Biochemist: The target is a bacterial chorismate mutase, the enzyme that converts chorismate to prephenate.

Its sequence is: MPTDDDTERARSLLAGMRASIDNIDAAIVYMLTERFRCTETVSRLKAEHDLPSADLVREAEQADRLRGLADEAGFSPDFAEAYLRFVIDHVMRHHDAIAAGETGVDLVRRSEHHHPNAI

The starting antibody Fv is: VH: QVQLVESGPALVKPTQTLTLTCSFSGFSLNTKDVILSWIRQPPGKALEWLALILSKGSKYYSSSLKTRLTISKDTSKSQVVLTMTNMDPVDTATYYCARITKDKEKGAFGIDLWGRGTLVTVSS VL: QPVLTQPPSASGTPGQRVTISCSGSSSYIGSSTISWYQQVPGTAPKLLIYGDKYRASGVPDRFSGSKSATSASLAISGLQSEDEADYYCAAIGSPFYDPVVFGGGTKLTVL

A model of the two together, with the target as the first chain:
């Protein structure tokens, strides 16, 4: 049976795990932000240089790489791929809403310090 | 010569599994910019993409049909095989094997080679 | 998944210019490349245009393709009786959604 000391140690462990989750969530938000900035820059470069909008083989290689990373980490490859699909799908819906005049705000605030040469 | 030839049954009963084979010649799937795909067309209706397989073996399926489809390849036999489970009369269609290739200069993909198609009728 | 919309039919007389549209969401059209296919009844489709605007080998220069923010267009100038066929657009894009999607097709009648 747990004692009061056992319960207090459990509460301390839970607090530590919660703090770790909060830090991880923050990191996820920053990584997503930078990912969106990179994909926006790639889109602008493709349009500027008259490059094709899509490359099915290279995008399939990206999906395979993501699945491989998930497998190495002990995470579901199917879930990892679904995550990426959700991210891409949500960005496309946001861009469609902007094009239709339904919102006036980009998903990511633009920064002049973030102009990577992706080509 | 470069060609794709579909083979399989012309008549399938409801609930049965359809197996179609695409035999290709005159090109290799070892080139990463070459993809084989299955596309169907019910009589009098639009083209519908089903599945594709890349040279490295990655497989992709129509989101509406993915639980019923399996695609595989055997490069030693120059064949790609499609299996579709739980056939229904609405699946009656001409089934095409098709090649998707990338223009190396332009960087763009197109479905540049089609088989003649094979009609599969699903009827009791 | 994104839907490509084509008019079900189009018509013209010999010598005229006809356009066939293919509409979709702005982001889907922008993240895909559009190709066009001609299908004479009873035959397999034939590639006309790929990469939004490039003619396939052997396709006459009276066929042309273009793409805007929300749509793609196939134009046929100098219409001929043998152009009577079904025309399909297709988007070829990312494997993170259906990598190949066809429009509903347009039946072109030459009057």
């Amino acid at each position: 049976m747990p004692t009061d000391d056992d319960t207090e140690r459990a509460r301390s462990l839970l607090a530590g795990m919660r703090a770790s989750i909060d830090n991880i969530d923050a990191a996820i938000v920053y990584m997503l932000t930078e990912r969106f900035r990179c994909t926006e820059t790639v889109s602008r470069l493709k349009a500027e240089h008259d490059l094709p909008s899509a490359d099915l083989v290279r995008e399939a290689e990206q999906a395979d790489r993501l699945r491989g990373l998930a497998d190495e980490a002990g995470f579901s490859p199917d879930f990892a791929e679904a995550y990426l699909r959700f991210v891409i799908d949500h960005v496309m819906r946001h861009h469609d809403a902007i094009a239709a005049g339904e919102t006036g705000v980009d998903l990511v605030r633009r920064s002049e310090h973030h102009h990577p040469n992706a080509i | 010569q470069v060609q794709l030839v579909e083979s399989g049954p012309a008549l399938v009963k409801p609930t049965q599994t359809l197996t179609l084979t695409c035999s290709f010649s005159g090109f290799s799937l070892n080139t990463k910019d070459v993809i084989l795909s299955w596309i169907r067309q019910p009589p009098g209706k639009a083209l519908e993409w089903l599945a594709l397989i890349l040279s490295k073996g990655s497989k992709y399926y129509s989101s509406s049909l993915k639980t019923r489809l399996t695609i595989s390849k055997d490069t030693s036999k120059s064949q790609v095989v499609l299996t579709m489970t739980n056939m229904d009369p609405v699946d009656t269609a001409t089934y095409y094997c098709a090649r998707i290739t990338k223009d190396k200069e332009k960087g763009a993909f197109g479905i540049d080679l089609w088989g003649r198609g094979t009609l599969v009728t699903v009827s009791s | 998944q994104p839907v490509l919309t084509q008019p079900p039919s189009a018509s013209g007389t010999p010598g005229q210019r006809v356009t066939i549209s293919c509409s979709g969401s702005s982001s889907y059209i922008g993240s895909s490349t559009i190709s066009w296919y001609q299908q004479v009844p009873g035959t397999a489709p034939k590639l006309l245009i790929y990469g939004d605007k490039y003619r396939a080998s052997g396709v006459p220069d009276r066929f042309s393709g273009s793409k805007s923010a929300t749509s793609a267009s196939l134009a046929i100038s100098g219409l001929q009786s043998e152009d009577e066929a079904d025309y399909y657009c297709a988007a070829i894009g990312s494997p993170f959604y259906d990598p190949v999607v066809f429009g509903g097709g347009t039946k072109l009648t030459v009057l």

Where does the antibody sit?

Structural biologist: It covers a largely acidic site: the loop from Asp50 to Asp55, the following helix through Asp64, and a helical stretch from Arg85 to Ala99. All structures and outcomes here are computed rather than measured, with binding judged by how a model scores the interface. Numbering is sequential along each chain. Antibody residues carry VH or VL, and unlabelled residues are the target's.

Biochemist: The first step is VH K32H, at a CDR-H1 lysine that only grazes Val57 and Glu61. What happens?

Structural biologist: It ranks about level with the start, which remains the parent sequence, meaning the best design so far. The histidine rests against Val57 and hydrogen-bonds to Glu61, but VL Pro99 loses its packing with Leu56, possibly cancelling any gain.

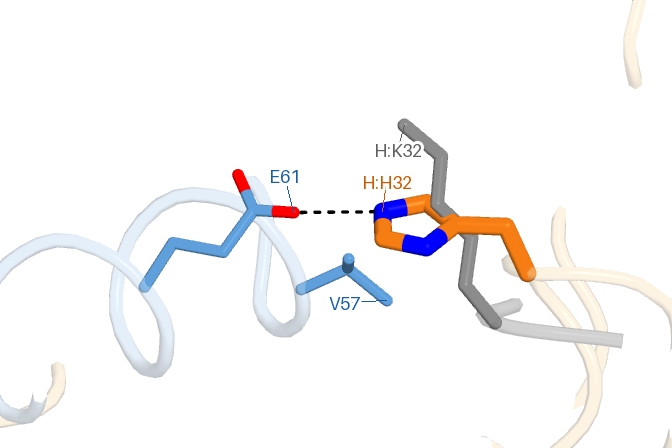
VH K32H is shown with the old side chain in gray, the new one in orange, and target Val57 and Glu61 in blue. In every panel, a dashed line is a polar contact in that particular model; the text follows the consensus of the predictions, so the two can differ.

Biochemist: What about VL S94G, P95I and F96I together in CDR-L3? The VL Ser94 backbone hydrogen-bonds to Glu59. VL Pro95 contacts Leu56, Glu59 and Ala60, VL Phe96 contacts Ala63, Glu81, Leu84 and Ile88, and both bond to Arg85 through their backbones.

Structural biologist: This variant scores above the start and becomes the parent sequence. VL Gly94 makes little contact, VL Ile95 packs against Glu59 and Arg85 with backbone bonds to both, and VL Ile96 lies on Arg85, Ile88 and Asp89. Meanwhile, VL Ser25 lets go of Asp96, and VL Ser27 of Met92. The loop may fit better between the helices, though no single mutation can be credited.

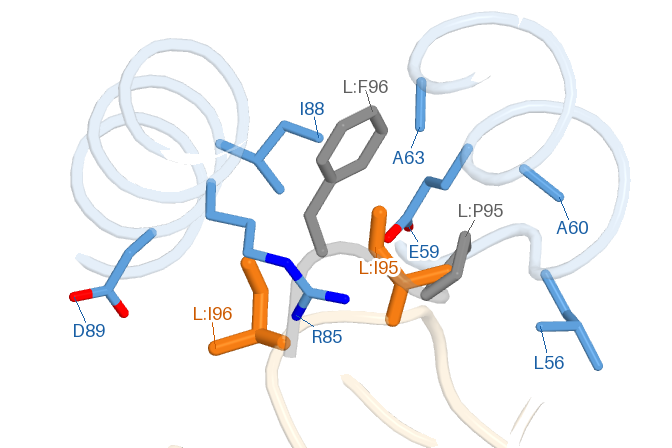
VL P95I and F96I are shown with target Leu56, Glu59, Ala60, Ala63, Arg85, Ile88 and Asp89.

Biochemist: VH Phe109 in CDR-H3 lies against Asp55 and Val57. How does VH F109V fare?

Structural biologist: It ranks lower than the parent sequence. Valine finds no lasting contact and is probably too short to reach where the ring does. VL Ser27 gains contacts with Met92 and Asp96, but these evidently do not compensate.

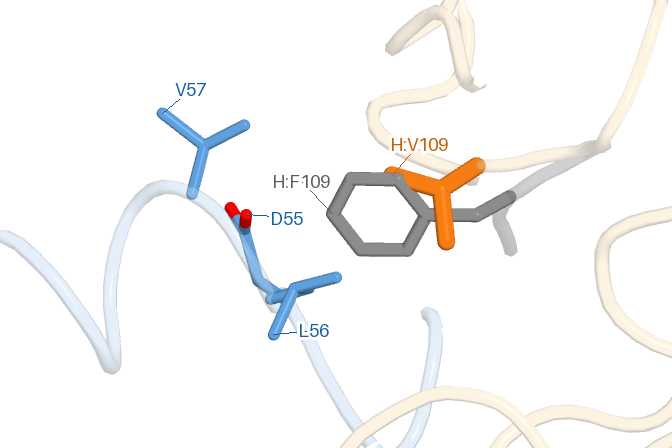
VH F109V is shown beside target Asp55, Leu56 and Val57.

Biochemist: In the same loop, VH Lys102 forms a salt bridge with Asp55. What does VH K102Q do?

Structural biologist: It is predicted to diminish binding, so the lysine stays. Glutamine still hydrogen-bonds to Asp55, which suggests that the positive charge supplies something a neutral donor cannot.

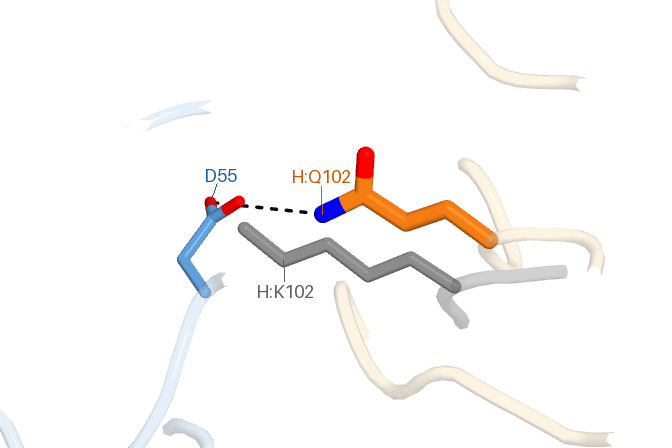
VH K102Q is shown with target Asp55.

Biochemist: And VL T33A, where the CDR-L1 threonine rests on Pro52?

Structural biologist: That is inferior by the score and is dropped. Alanine merely brushes Ala54. Although VL Tyr97 gains a hydrogen bond to Asp89, the lost packing against the proline ring seems to matter more.

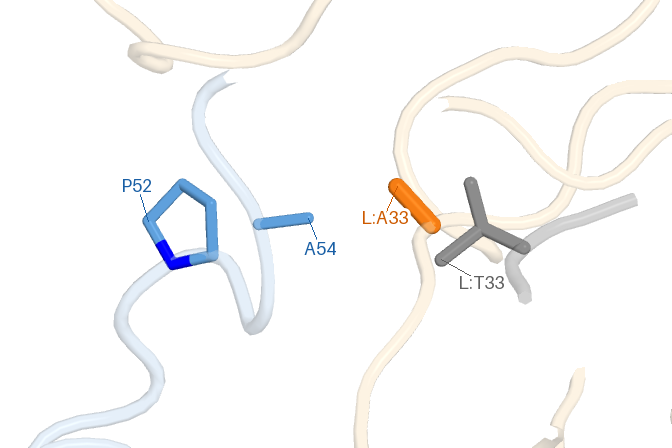
VL T33A is shown near target Pro52 and Ala54.

Biochemist: VL K53N replaces a CDR-L2 lysine that pairs with Asp50. Where does it rank?

Structural biologist: Lower, leaving the parent sequence unchanged. Asparagine has no stable contact with the target. It is shorter and uncharged, and losing the salt bridge is the likely cost.

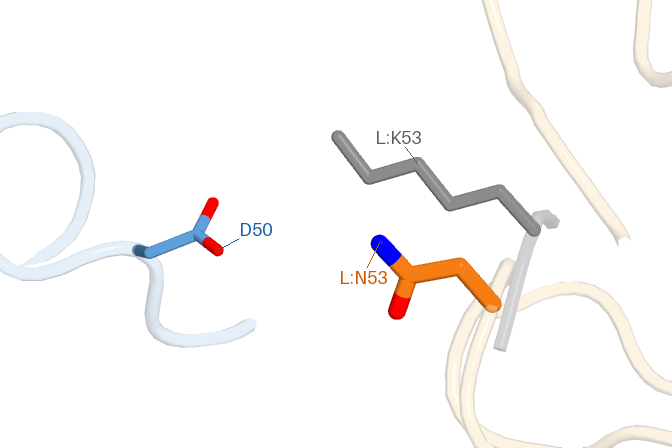
VL K53N is shown with target Asp50.

Biochemist: The next step combines VH K32H, VH Y60L and VL I95H. In the parent sequence, VH Lys32 forms a salt bridge with Glu61, VH Tyr60 covers Ala60, and VL Ile95 engages Glu59 and Arg85. What is the result?

Structural biologist: The combination scores below the parent sequence and is set aside. The antibody shifts on the target. VH His32 hardly reaches Val57 or Glu61, VH Leu60 still meets Ala60, and VL His95 sits against Met92 instead of Glu59 and Arg85. Losing that CDR-L3 anchorage may contribute, but the effects cannot be separated.

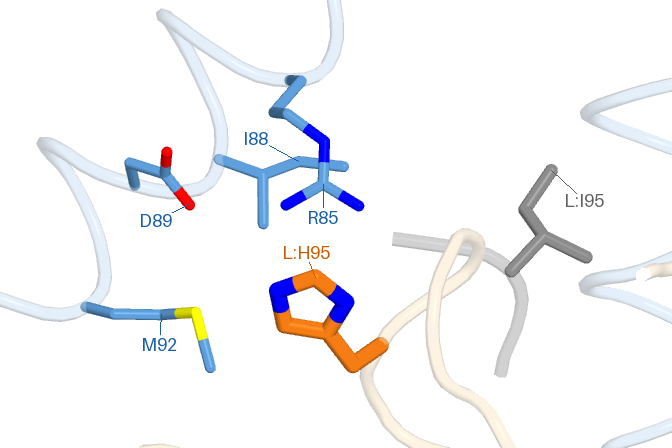
VL I95H is shown with target Arg85, Ile88, Asp89 and Met92, with the old binder laid onto the new pose.

Biochemist: VH Ile35 packs against Leu56. What follows from VH I35K?

Structural biologist: It ranks far lower, and the isoleucine is kept. The variant cannot be placed reliably on the target, so its contacts are unknown. Plausibly, a charge is poorly tolerated in this hydrophobic spot.

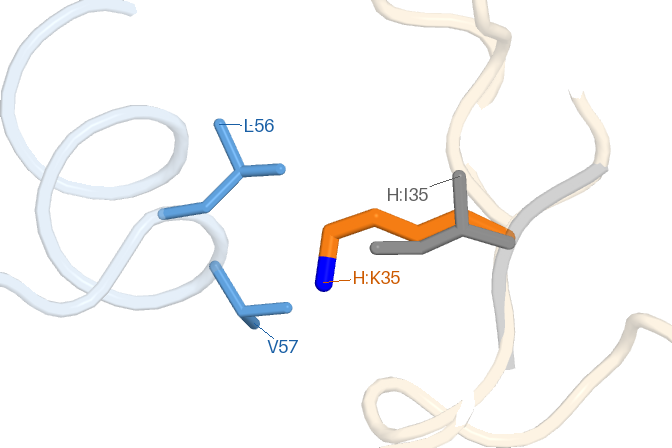
VH I35K is shown near target Leu56 and Val57, with the variant laid onto the earlier design's pose.

Biochemist: Now take VH D33L, VH L54M and VL S31D. VH Asp33 skims Val57, VH Leu54 packs against it, and VL Ser31 uses its backbone to hydrogen-bond with Ser53 and Ala54. How does that compare?

Structural biologist: The score is essentially unchanged, and the parent sequence stands. VH Leu33 has no steady partner, VH Met54 spreads over Leu56, Val57 and Ala60, and VL Asp31 exchanges the loop bonds for packing against Met92. Gains and losses may balance.

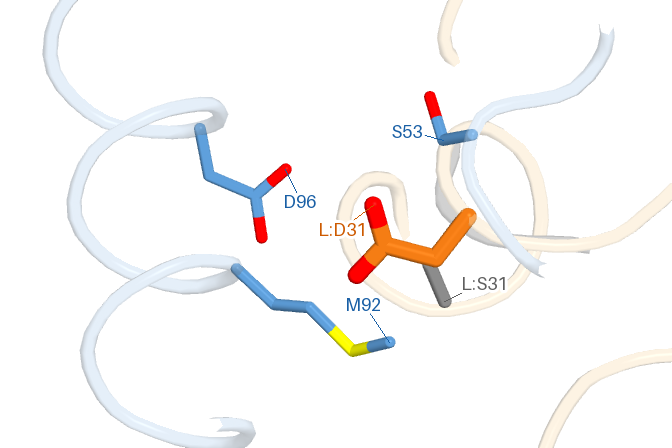
VL S31D is shown with target Ser53, Met92 and Asp96.

Biochemist: What if that serine, bonded to Ser53 and Ala54, changes alone through VL S31H?

Structural biologist: This is predicted to boost binding, and it enters the parent sequence. The histidine packs against Met92 and His95 and hydrogen-bonds to Asp96 and the Met92 backbone, while the VL Gly30 backbone takes over the bond to Ser53. Histidine probably suits the spot because its ring can both pack and donate hydrogen bonds, whereas serine is short and an aspartate side chain normally cannot donate.

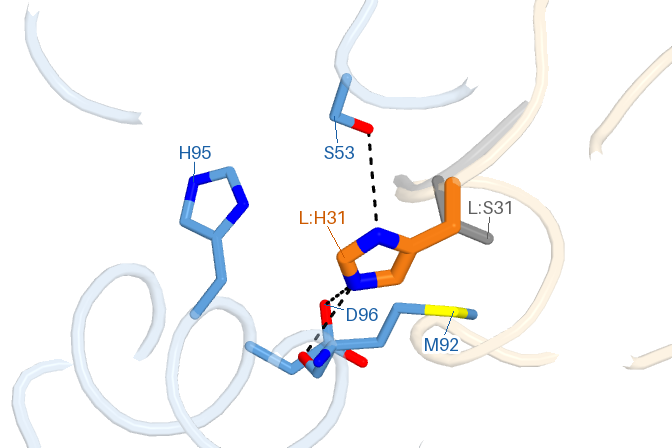
VL S31H is shown with target Ser53, Met92, His95 and Asp96.

Biochemist: Next door is VL G30R, at the glycine now bonded to Ser53. What does the prediction say?

Structural biologist: It is superior by the score and is carried forward. Arginine keeps the backbone bond, adds a salt bridge with Asp96 and leans on Ala99. VL Ser27 also gains a hydrogen bond to Asp96. The long cationic side chain appears to let one residue hold both the loop and the helix.

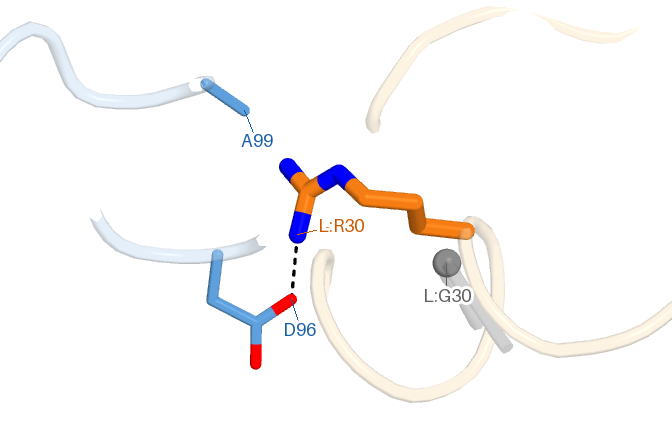
VL G30R is shown with target Asp96 and Ala99.

Biochemist: In CDR-H2, how does VH Y60H do, given that the tyrosine covers Ala60?

Structural biologist: It scores below the new parent sequence, so tyrosine remains. Histidine makes only glancing contact with Leu56 and Ala60. Its smaller, more polar ring probably covers this nonpolar patch less well.

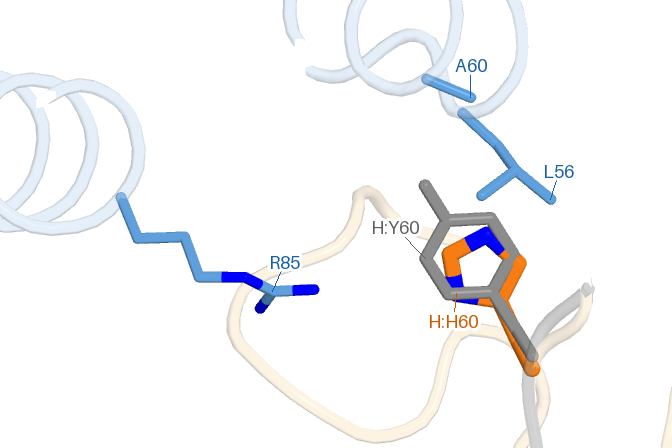
VH Y60H is shown with target Leu56, Ala60 and Arg85.

Biochemist: Consider VH D33E, VL Y54N and VL P99Y. VH Asp33 and VL Tyr54 lightly touch Val57 and Asp50, respectively, and VL Pro99 sits on Leu56. What comes of changing them together?

Structural biologist: The variant scores far below the parent sequence and is discarded. Neither VH Glu33 nor VL Asn54 holds a contact. VL Tyr99 packs against Leu56 and Ala60, and VH Tyr60 gains hydrogen bonds, but VL Ile95 loses its packing with Glu59. The bulky new tyrosine might disturb CDR-L3, though the contacts do not explain so large a drop.

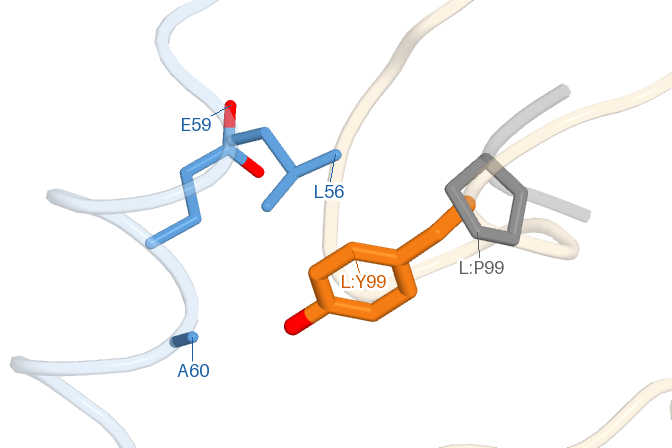
VL P99Y is shown with target Leu56, Glu59 and Ala60.

Biochemist: Another step joins VH S58R, VH F109M and VL G94L. VH Ser58 hydrogen-bonds to Asp64, VH Phe109 lies on Asp55 and Val57, and VL Gly94 just grazes Ala54, Leu56 and Glu59. How does it rank?

Structural biologist: It ranks lower, and none of the mutations is kept. VH Arg58 forms salt bridges with Asp64 and Glu81 but comes close to the like-charged Arg67. VH Met109 contacts Leu56 and Val57, and VL Leu94 touches little. Some contacts appear elsewhere, but packing is lost between VH Tyr60 and Ala60, VL Ile95 and Arg85, and VL Tyr97 and Met92. Repulsion and lost packing may outweigh the new salt bridges.

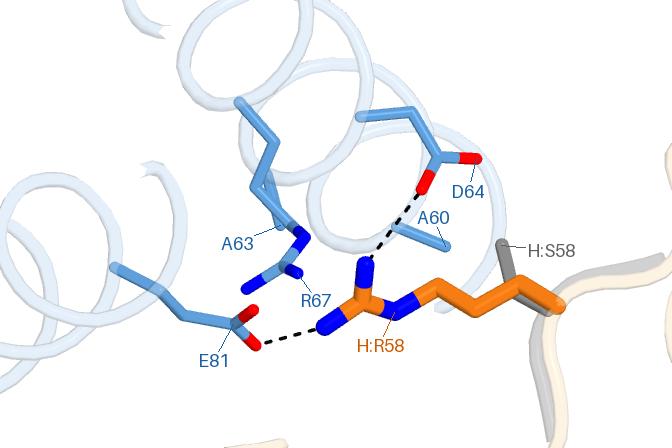
VH S58R is shown with target Ala60, Ala63, Asp64, Arg67 and Glu81.

Biochemist: What about VH K106R with the reversions VL H31S and VL I96F? VH Lys106 brushes Asp50, Leu51 and Pro52, VL His31 engages Met92 and Asp96, and VL Ile96 now rests on Arg85, Ile88 and Met92.

Structural biologist: Together they are predicted to diminish binding greatly, so the parent sequence holds. VH Arg106 and VL Ser31 make only faint contact, while VL Phe96 packs against Leu84, Arg85 and Ile88 with a backbone bond to Arg85. VL Arg30 loses its salt bridge, and VL Ile95 loses Arg85. Removing the histidine probably contributes, given its earlier benefit alone, but the other mutations may share the cost.

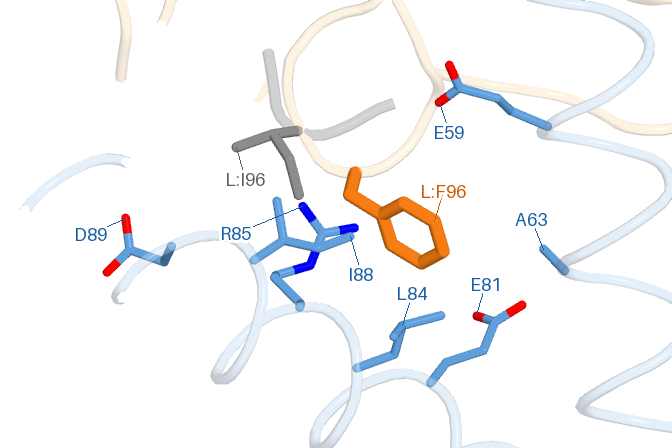
VL I96F is shown with target Glu59, Ala63, Glu81, Leu84, Arg85, Ile88 and Asp89.

Biochemist: Which design is best overall?

Structural biologist: The one carrying VL G30R, S31H, S94G, P95I and F96I, with VH unchanged. It ranks far higher than the start, although confidence in its predicted interface is only moderate.

Its sequence is: VH: QVQLVESGPALVKPTQTLTLTCSFSGFSLNTKDVILSWIRQPPGKALEWLALILSKGSKYYSSSLKTRLTISKDTSKSQVVLTMTNMDPVDTATYYCARITKDKEKGAFGIDLWGRGTLVTVSS VL: QPVLTQPPSASGTPGQRVTISCSGSSSYIRHSTISWYQQVPGTAPKLLIYGDKYRASGVPDRFSGSKSATSASLAISGLQSEDEADYYCAAIGGIIYDPVVFGGGTKLTVL

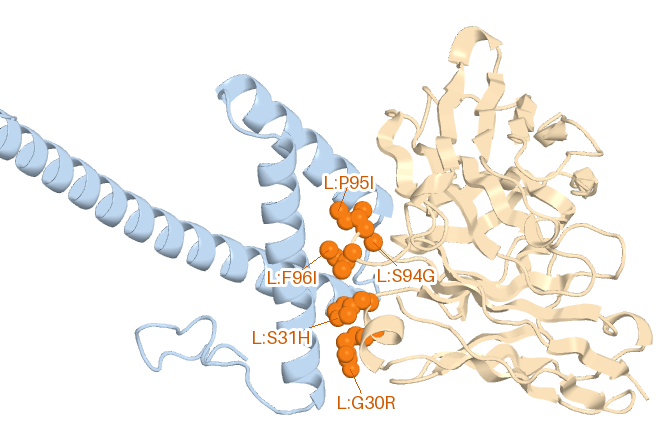
The final complex is shown with the target in pale blue, the binder in pale orange, and side chains that differ from the start as orange spheres.

Biochemist: So what does this target want from a binder?

Structural biologist: The predictions favor positive charges facing its aspartates: VL Lys53 at Asp50, VH Lys102 at Asp55 and VL Arg30 at Asp96. Beside Met92 and Asp96, they favor a ring that packs and hydrogen-bonds, as VL His31 does. In CDR-L3, VL Gly94, Ile95 and Ile96 are favored as a set, placing branched aliphatic side chains against Glu59, Arg85 and Ile88.

They also favor close packing from VH Ile35 on Leu56, the aromatic VH Phe109 and VH Tyr60 on Val57 and Ala60, and VL Thr33 on Pro52. They argue against shrinking the last three, neutralizing those lysines, or putting a lysine against Leu56. Extra bulk at VL Gly94 or VL Pro99 and an arginine near Arg67 also look risky, though that evidence comes only from combined mutations.